# Mutating a nanobody against a papain family cysteine protease

The target is a papain family cysteine protease, possibly one domain of a larger protein.

Target sequence: MVKIIVDLRSKFGVARDQNPRPTCMAFAASDTHAALRPAWTPLSAEWAYYHAVKRDGGQPEDGSTLASMLAAIKSDGQPVEPEWPYIQSTPINVATWVPPKPSALFFRDHEACKAGLQDLVDQLDAGVPVLITMTLSNAFYLPDTDGVVDRNEAIDPKRRHAVVAAGHGERAGKRLVLIRNSWGGGWGLNGYAWLAEDYLTPRLIEASILTTEI

Starting nanobody (VHH): QVQLQESGGGLVQAGGSLRLTCALSERTDSIIYLGWFRQPPGKEREFVASLMTTNGNTHYTDSVKGRFTISRDNAENTLYLQMNSLKTEDTAVYYCAAEDNPPYGGYSEFDYWGQGTQVTVSS

Computed backbone of the complex, before any changes:
């Protein structure tokens, strides 16, 4: 059984689903942003993804970088989700993929964090969700009955994903980090899973927090 | 724009050692991955080792684990590959590579590549 030490899930609403699009960074960043606002209202992942992709000089099928996503949230802002609802399949005609005119935009600054387990724990102890990126493996798709991912598998540096660190705990003397994914509520524990320290630590790539509302 | 230049290749007897060096032309604070690849004669280029700059984590292909060590000198802006207990199967052109600001969710390739340095291991 998992012993929960920090649990920030109450800052978030229902886990969202990116569908088969390469938009994990947009969901992770948008949900991190929304979790810092006074009341949960989903923010437009489509808006964030559009602007990050444009800043990257890419196409809707390319995914997005962390740096461009953070710059987009800071400088292009985000409206609430209903103002530009997420499109479930990758846009084919990019000429028609354009943001609508929003009624309000929310902007947030950011700060890079060291991508280490103790550094995540320190932010989580302070009540701060952490936007993280990591490599995946087959075990990530199938958390166990406690929602834990802890199988040792080869590292594939090209299988990369973005999620939100939202808590930490332990099981059998092993530290765990709670993450919020964007594969819907049917994955893991209603869209969350516990990543064991020896699974997560070699797989961590980048970490950032969102900070001051602008 | 980062430019990469390998050195340290050459001819070595099986069981011997070589250290490859990769000089990077500019600051590396935006580079997330540094890595070594190799292309054996008549085969496709394959992954050897990588280092994540954000936390120092290293990864190795199974055939080199325990024999090769990737490391970095930030002050000299240099990536190393220490190759010990060399085998004839390690004969290849070795390339260093860097990935700047990787995208997530899509396909990605390393952004910058060196010209390669030949390593030949004789029996």
């Amino acid at each position: 059984m998992v012993k929960i030490i920090v649990d920030l899930r109450s800052k978030f609403g229902v886990a969202r689903d990116q569908n088969p699009r390469p938009t994990c960074m947009a969901f992770a960043a948008s949900d991190t942003h929304a979790a810092l606002r006074p009341a949960w209202t989903p923010l437009s992942a489509e808006w964030a993804y559009y602007h990050a992709v444009k800043r990257d000089g890419g196409q809707p099928e390319d995914g997005s970088t962390l740096a461009s996503m953070l710059a987009a949230i800071k400088s292009d802002g985000q409206p609430v989700e209903p103002e530009w609802p997420y499109i479930q399949s990758t846009p084919i005609n990019v000429a028609t993929w354009v943001p609508p005119k929003p009624s309000a935009l929310f902007f947030r600054d950011h700060e890079a964090c060291k991508a280490g387990l103790q550094d995540l724990v320190d932010q989580l102890d302070a009540g701060v969700p952490v936007l993280i990126t990591m490599t995946l493996s087959n075990a990530f798709y199938l958390p166990d009955t406690d929602g834990v991912v802890d199988r040792n598998e080869a590292i594939d540096p090209k299988r990369r994903h973005a999620v939100v660190a939202a808590g930490h705990g332990e099981r059998a003397g092993k530290r765990l980090v709670l993450i919020r994914n964007s594969w819907g509520g049917g994955w893991g524990l209603n869209g969350y899973a516990w990543l064991a320290e020896d699974y997560l630590t070699p797989r961590l790539i980048e970490a950032s927090i969102l900070t001051t509302e602008i | 724009q980062v430019q990469l230049q390998e050195s340290g290749g050459g001819l070595v007897q099986a069981g011997g050692s070589l250290r490859l060096t990769c000089a990077l032309s500019e600051r590396t604070d935006s580079i997330i991955y540094l890595g070594w690849f190799r292309q054996p004669p008549g085969k496709e280029r394959e992954f050897v080792a990588s280092l994540m700059t954000t936390n120092g984590n290293t990864h190795y292909t199974d055939s080199v684990k325990g024999r090769f060590t990737i490391s970095r000198d930030n002050a000299e802006n240099t990536l190393y590959l220490q190759m010990n207990s060399l085998k004839t199967e390690d004969t290849a052109v070795y390339y260093c590579a860097a990935e700047d600001n990787p995208p997530y969710g899509g396909y990605s390739e390393f952004d910058y590549w060196g010209q390669g340095t030949q390593v030949t291991v004789s029996s």

The site lies around target C24 and H161 and includes the D62–T65 loop, P157–R160 and T201–E206. Numbering is sequential along each chain, with no antibody scheme applied. All structures and binding effects here come from computation, not measurement. Each mutant is built on the current lead, the best design so far, and compared with it.

## 1. N101E/Y104E

Nanobody CDR3 residues N101 and Y104 both become acidic. The starting design has no reliable pose, so their original contacts are unknown. The pair is predicted to impair binding, and the mutant's placement is just as uncertain.

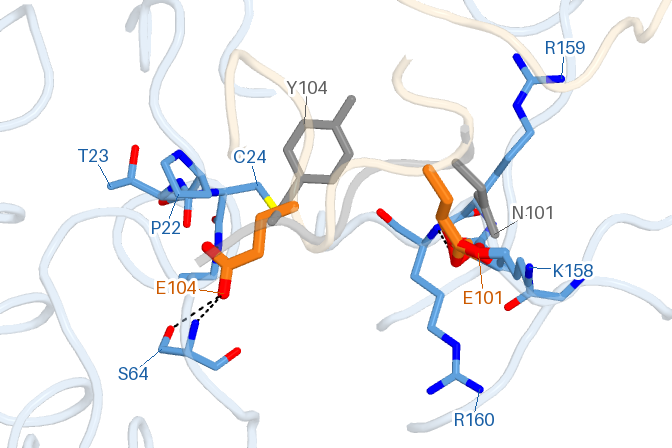
N101E/Y104E near target C24, M25 and R160 (blue), with old side chains gray, new ones orange and the old binder laid onto the new pose. Each close-up shows one of several predicted models, with close polar atoms joined by dashes; only those that persist from model to model count as bonds in the text.

## 2. N101P/P103K

CDR3 gains a proline at 101 and trades another for lysine at 103. The changes are predicted to be tolerated, scoring about level with the start. No dependable pose emerges, and they are not kept.

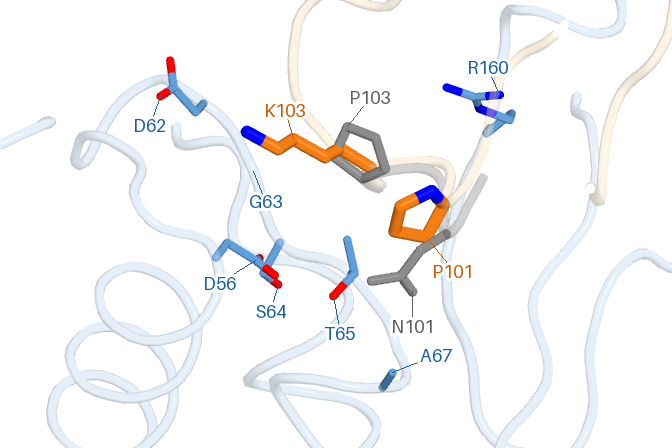
N101P/P103K with target D56, D62–T65 and R160.

## 3. Y104K/S108R

Basic side chains replace a tyrosine and a serine in CDR3. This mutant scores below the start, with no trustworthy contacts to show why.

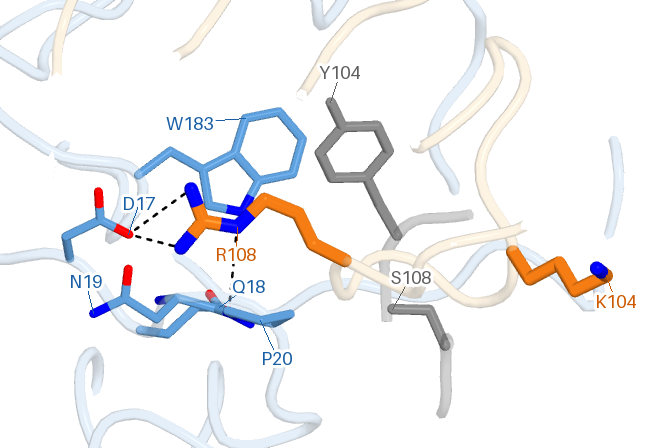
Y104K/S108R near target D17–P20 and W183, with the old binder laid onto the new pose.

## 4. N101P/Y104F

Proline restricts the CDR3 backbone at 101, while position 104 loses its hydroxyl. The combination is predicted to be damaging, and the docking remains unresolved.

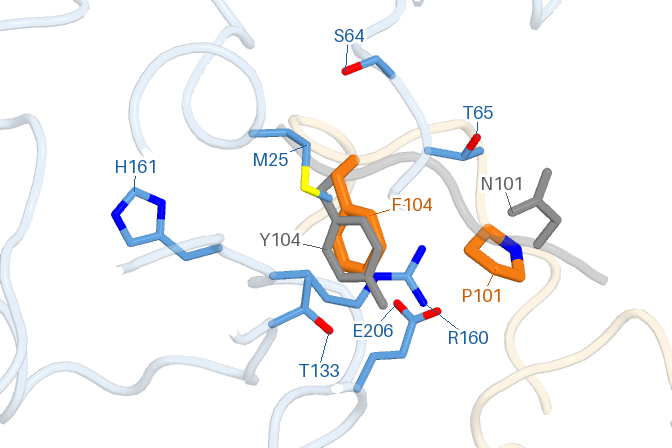
N101P/Y104F with target M25, T65, T133 and E206.

## 5. P102S/Y104K

Serine loosens the CDR3 backbone, and lysine replaces the aromatic ring at 104. Predicted binding falls below that of the start, again without a credible pose.

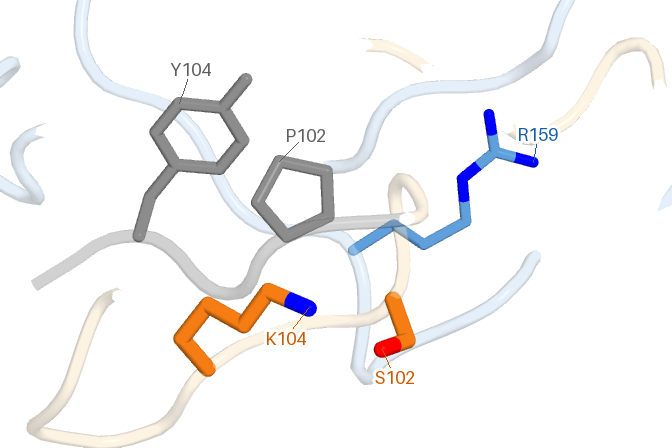
P102S/Y104K near target R159, with the old binder laid onto the new pose.

## 6. Y104N

The CDR3 tyrosine alone changes, to a small amide. This is predicted to impair binding. The pose is uncertain, but the result suggests that tyrosine offers something asparagine cannot.

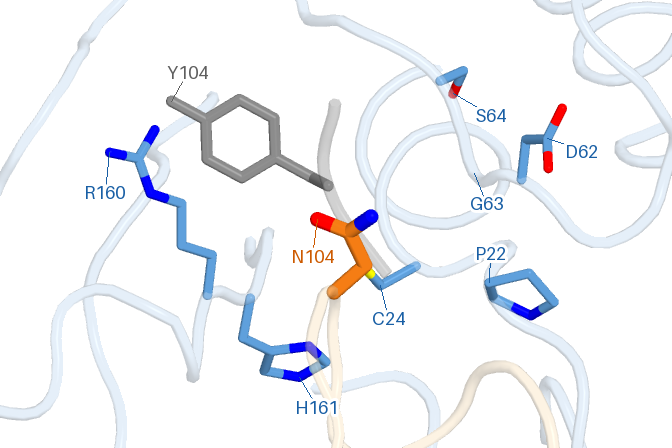
Y104N with target C24, S64, R160 and H161.

## 7. Y104M/G106D

Flexible methionine and acidic aspartate enter CDR3. The mutant scores below the start, which remains the current lead. It cannot be placed reliably either.

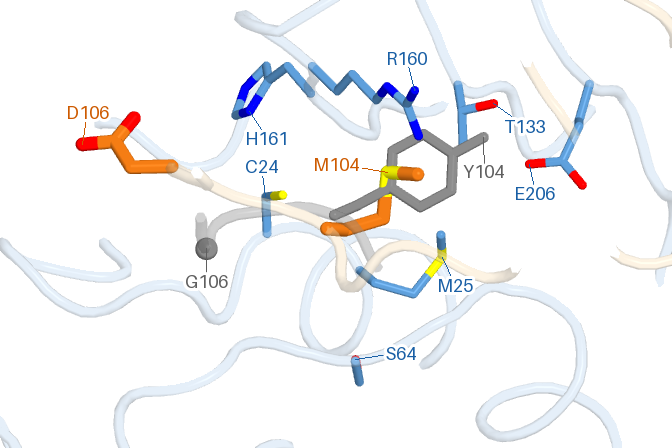
Y104M/G106D with target M25, T133, R160 and E206.

## 8. M52W

In CDR2, M52, whose contacts are unknown, becomes tryptophan. The mutation is predicted to improve binding greatly and gives the new current lead. The nanobody now has a well-defined pose, with W52 resting against target P157 and I205. The broad, rigid indole probably covers these nonpolar side chains better than methionine does, anchoring one orientation.

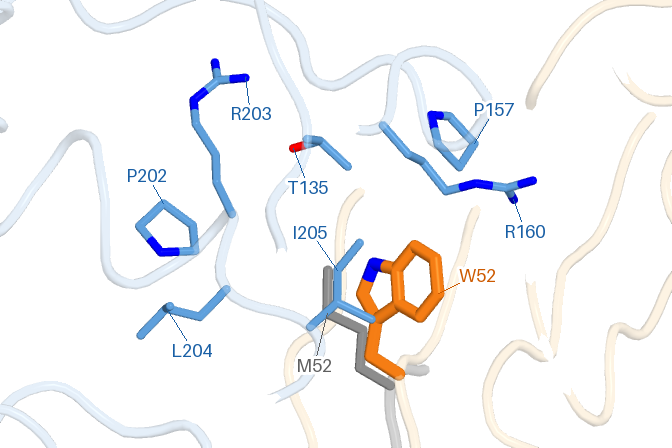
M52W with target P157, R160 and P202–I205.

## 9. N101S

CDR3 residue N101, which lies against target T65, is shortened to serine. The result scores below the current lead. S101 hydrogen-bonds to target E206, and nanobody P102 and P103 find new packing, but the P103 backbone loses its hydrogen bond to target R160. Asparagine may support a loop shape that matters more than these gains.

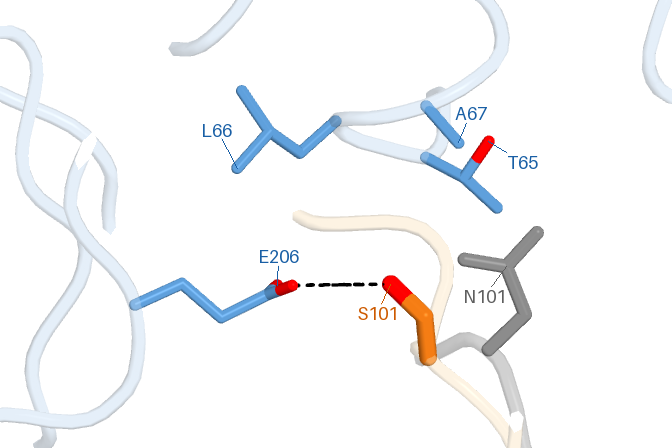
N101S with target T65–A67 and E206.

## 10. N101I

The same asparagine beside target T65 becomes a branched hydrophobic residue. This is predicted to be severely damaging. I101 still touches T65, and nanobody E99 gains a salt bridge to target K158, yet the P103 backbone and S108 lose their hydrogen bonds to target R160. As with serine, the likely cost is a rearranged CDR3.

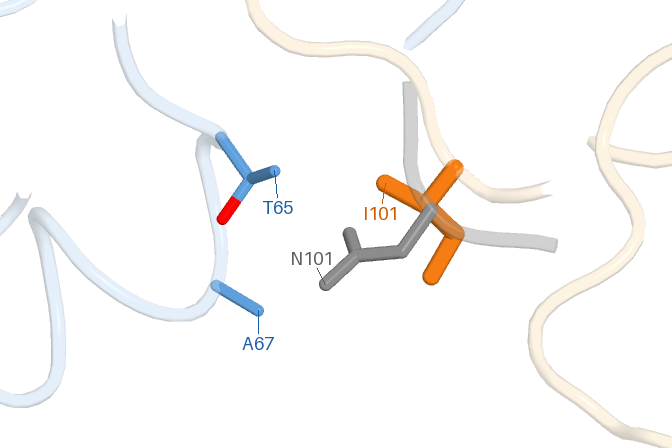
N101I with target T65 and A67.

## 11. Y104F

Nanobody Y104 contacts target M25, T133, R160, I205 and E206, hydrogen-bonds to T133 and E206, and pairs backbone to backbone with S64. Phenylalanine removes only its hydroxyl. The mutant scores far below the current lead, and the pose becomes unreliable. The hydroxyl's bonds to T133 and E206 appear central to holding CDR3 in place.

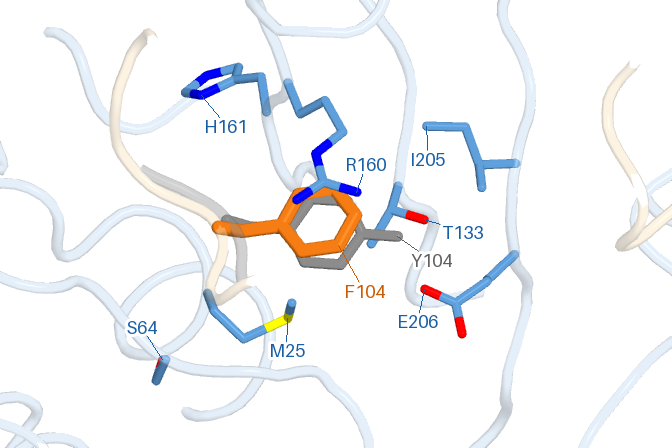
Y104F with target M25, S64, T133 and E206.

## 12. N101R/G105D

Two CDR3 positions take charges: N101, against target T65, and G105, which grazes target P22, C24 and R160. The pair is predicted to impair binding sharply. R101 only brushes T65, A67 and E206. D105 fits against P22 and C24 and hydrogen-bonds to Q18, H161 and the backbones of T23, C24 and R160. Burying its charge may cost more than those bonds return, though replacing N101 could account for the loss by itself.

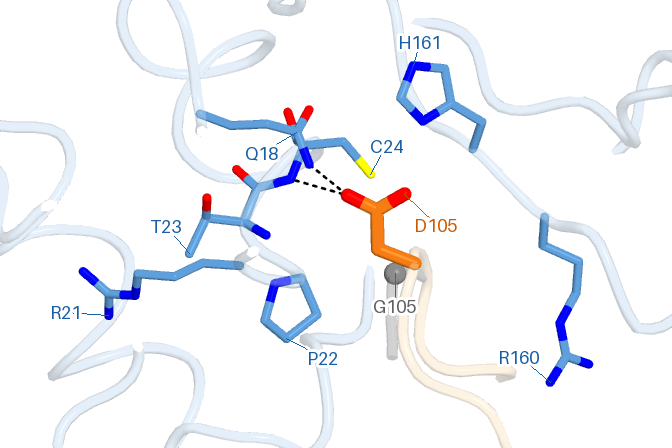
G105D with target Q18, P22–C24, R160 and H161.

## 13. Y33E/P103Y

CDR1 residue Y33, which sits against target P157, becomes glutamate. CDR3 residue P103, whose backbone hydrogen-bonds to target R160, becomes tyrosine. Together they are predicted to be advantageous, and the mutant becomes the current lead.

E33 forms a salt bridge with R160. Y103 lies along target D56 and G63–T65 and hydrogen-bonds to the D56 backbone. Charge pairing and wider loop coverage plausibly outweigh the lost packing of nanobody W52 on P157 and F110 on K158, but neither mutation can be credited alone.

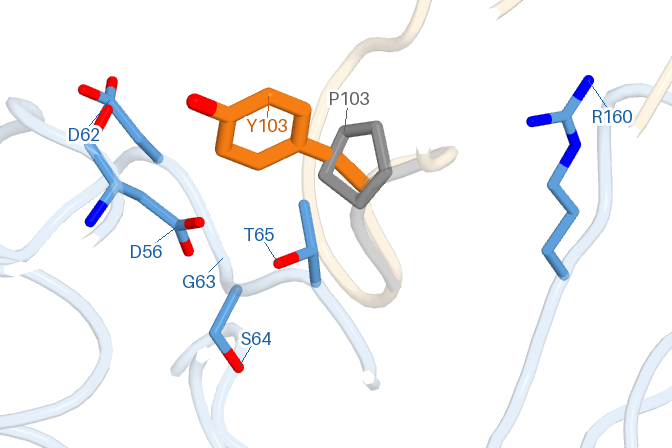
P103Y with target D56, D62–T65 and R160.

## 14. Y104F/S108N

In CDR3, Y104 hydrogen-bonds to target T133 and E206, and S108 to target R160. With phenylalanine and asparagine in their places, the mutant scores far below the current lead. N108 keeps the R160 bond and adds packing there. F104 stays in the pocket and touches H161, but cannot bond to T133 or E206, the likelier cause given mutant 11.

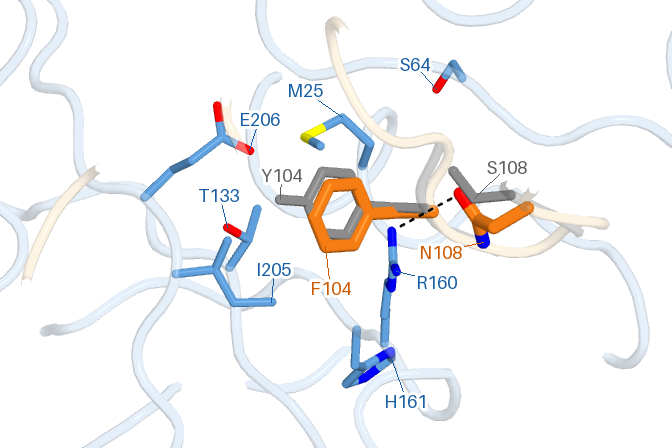
Y104F/S108N with target T133, R160, H161 and E206.

## 15. Y107E

CDR3 residue Y107, in only marginal contact with target D62 and K158, becomes glutamate. The change is predicted to improve binding and is carried into the current lead. E107 merely skims D62, while nanobody H59 gains packing on target P157. A small shift in the pose may help, but the contacts do not clearly explain the gain.

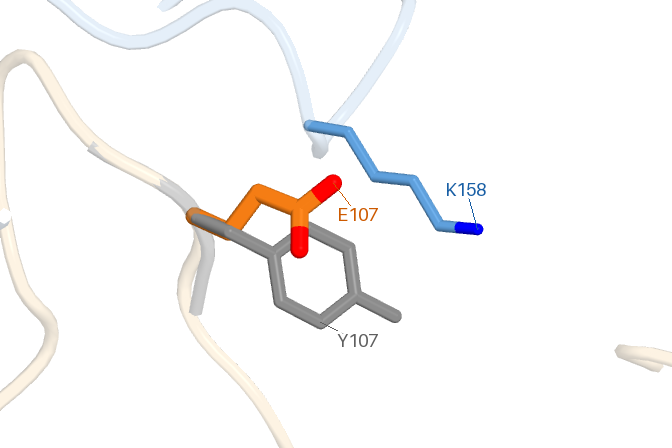
Y107E with target K158.

## 16. Y104F/G106M

Y104 gives up the hydroxyl that bonds to target T133 and E206, and G106, lightly touching target P22, D62 and G63, becomes methionine. These CDR3 changes are predicted to be strongly damaging. M106 settles against P22 and D62, and F104 retains its backbone bond to S64. The missing hydroxyl is probably responsible, although losing glycine's flexibility may contribute.

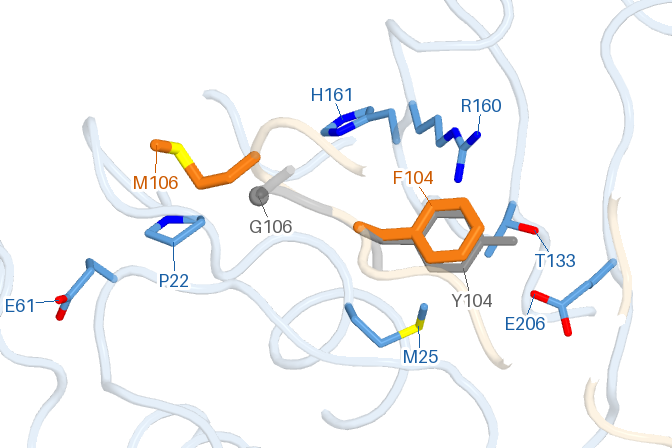
Y104F/G106M with target P22, M25, T133 and E206.

## 17. Y103G/Y104F

Both adjacent CDR3 tyrosines change: Y103, which covers target D56 and D62–T65, and Y104, bonded to target T133 and E206. The mutant scores below the current lead. G103 loses the D56 backbone bond and has only faint contact with S64, T65 and R160, while F104 lacks the hydroxyl bonds. Both losses likely count, and a new hydrogen bond from nanobody N57 to the target L204 backbone apparently cannot offset them.

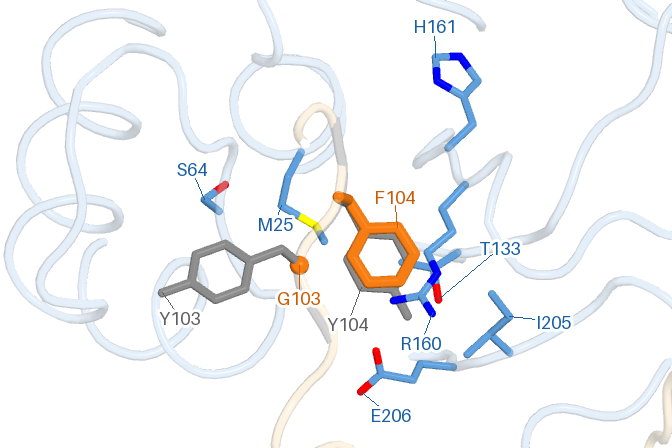
Y103G/Y104F with target M25, S64, T133 and E206.

## What the predictions favor

The best design is mutant 15, carrying Y33E/M52W/P103Y/Y107E. It scores far above the start and has a confidently modelled interface.

Final sequence: QVQLQESGGGLVQAGGSLRLTCALSERTDSIIELGWFRQPPGKEREFVASLWTTNGNTHYTDSVKGRFTISRDNAENTLYLQMNSLKTEDTAVYYCAAEDNPYYGGESEFDYWGQGTQVTVSS

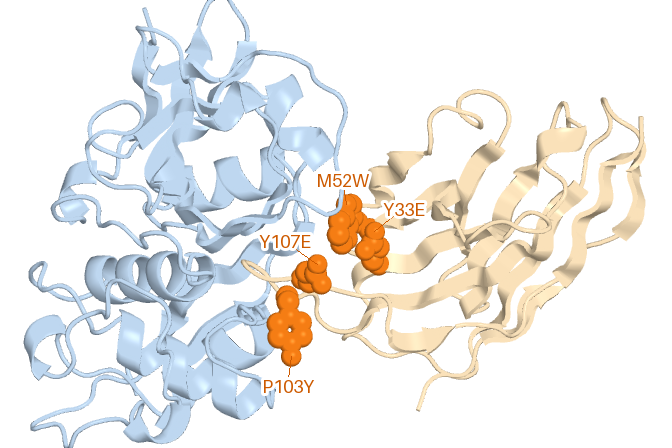
The final complex, with the target pale blue, the nanobody pale orange and mutated side chains as orange spheres.

The predictions favor tyrosine at nanobody position 104, with its ring against target M25, R160 and I205 and its hydroxyl bonded to T133 and E206. They also favor a large aromatic residue at 52, against target I205. Nearby, the polar CDR2 residues T54, N55 and N57 bond to the target backbone at A115 and along T201–I205, and H59 meets I155 and P157, although none of these was varied.

Target R160 suits acidic and polar partners, here nanobody E33, E99 and S108. Tyrosine at 103 covers the target D62–T65 loop, though its introduction was tested only alongside E33. Glutamate is preferred to tyrosine at 107, for reasons that remain unclear.

The changes to avoid are removing the Y104 hydroxyl, replacing N101 with serine or isoleucine, and combining R101 with D105. In these models, extra contacts do not make up for disturbing the CDR3 hydrogen bonds to target T133, R160 and E206.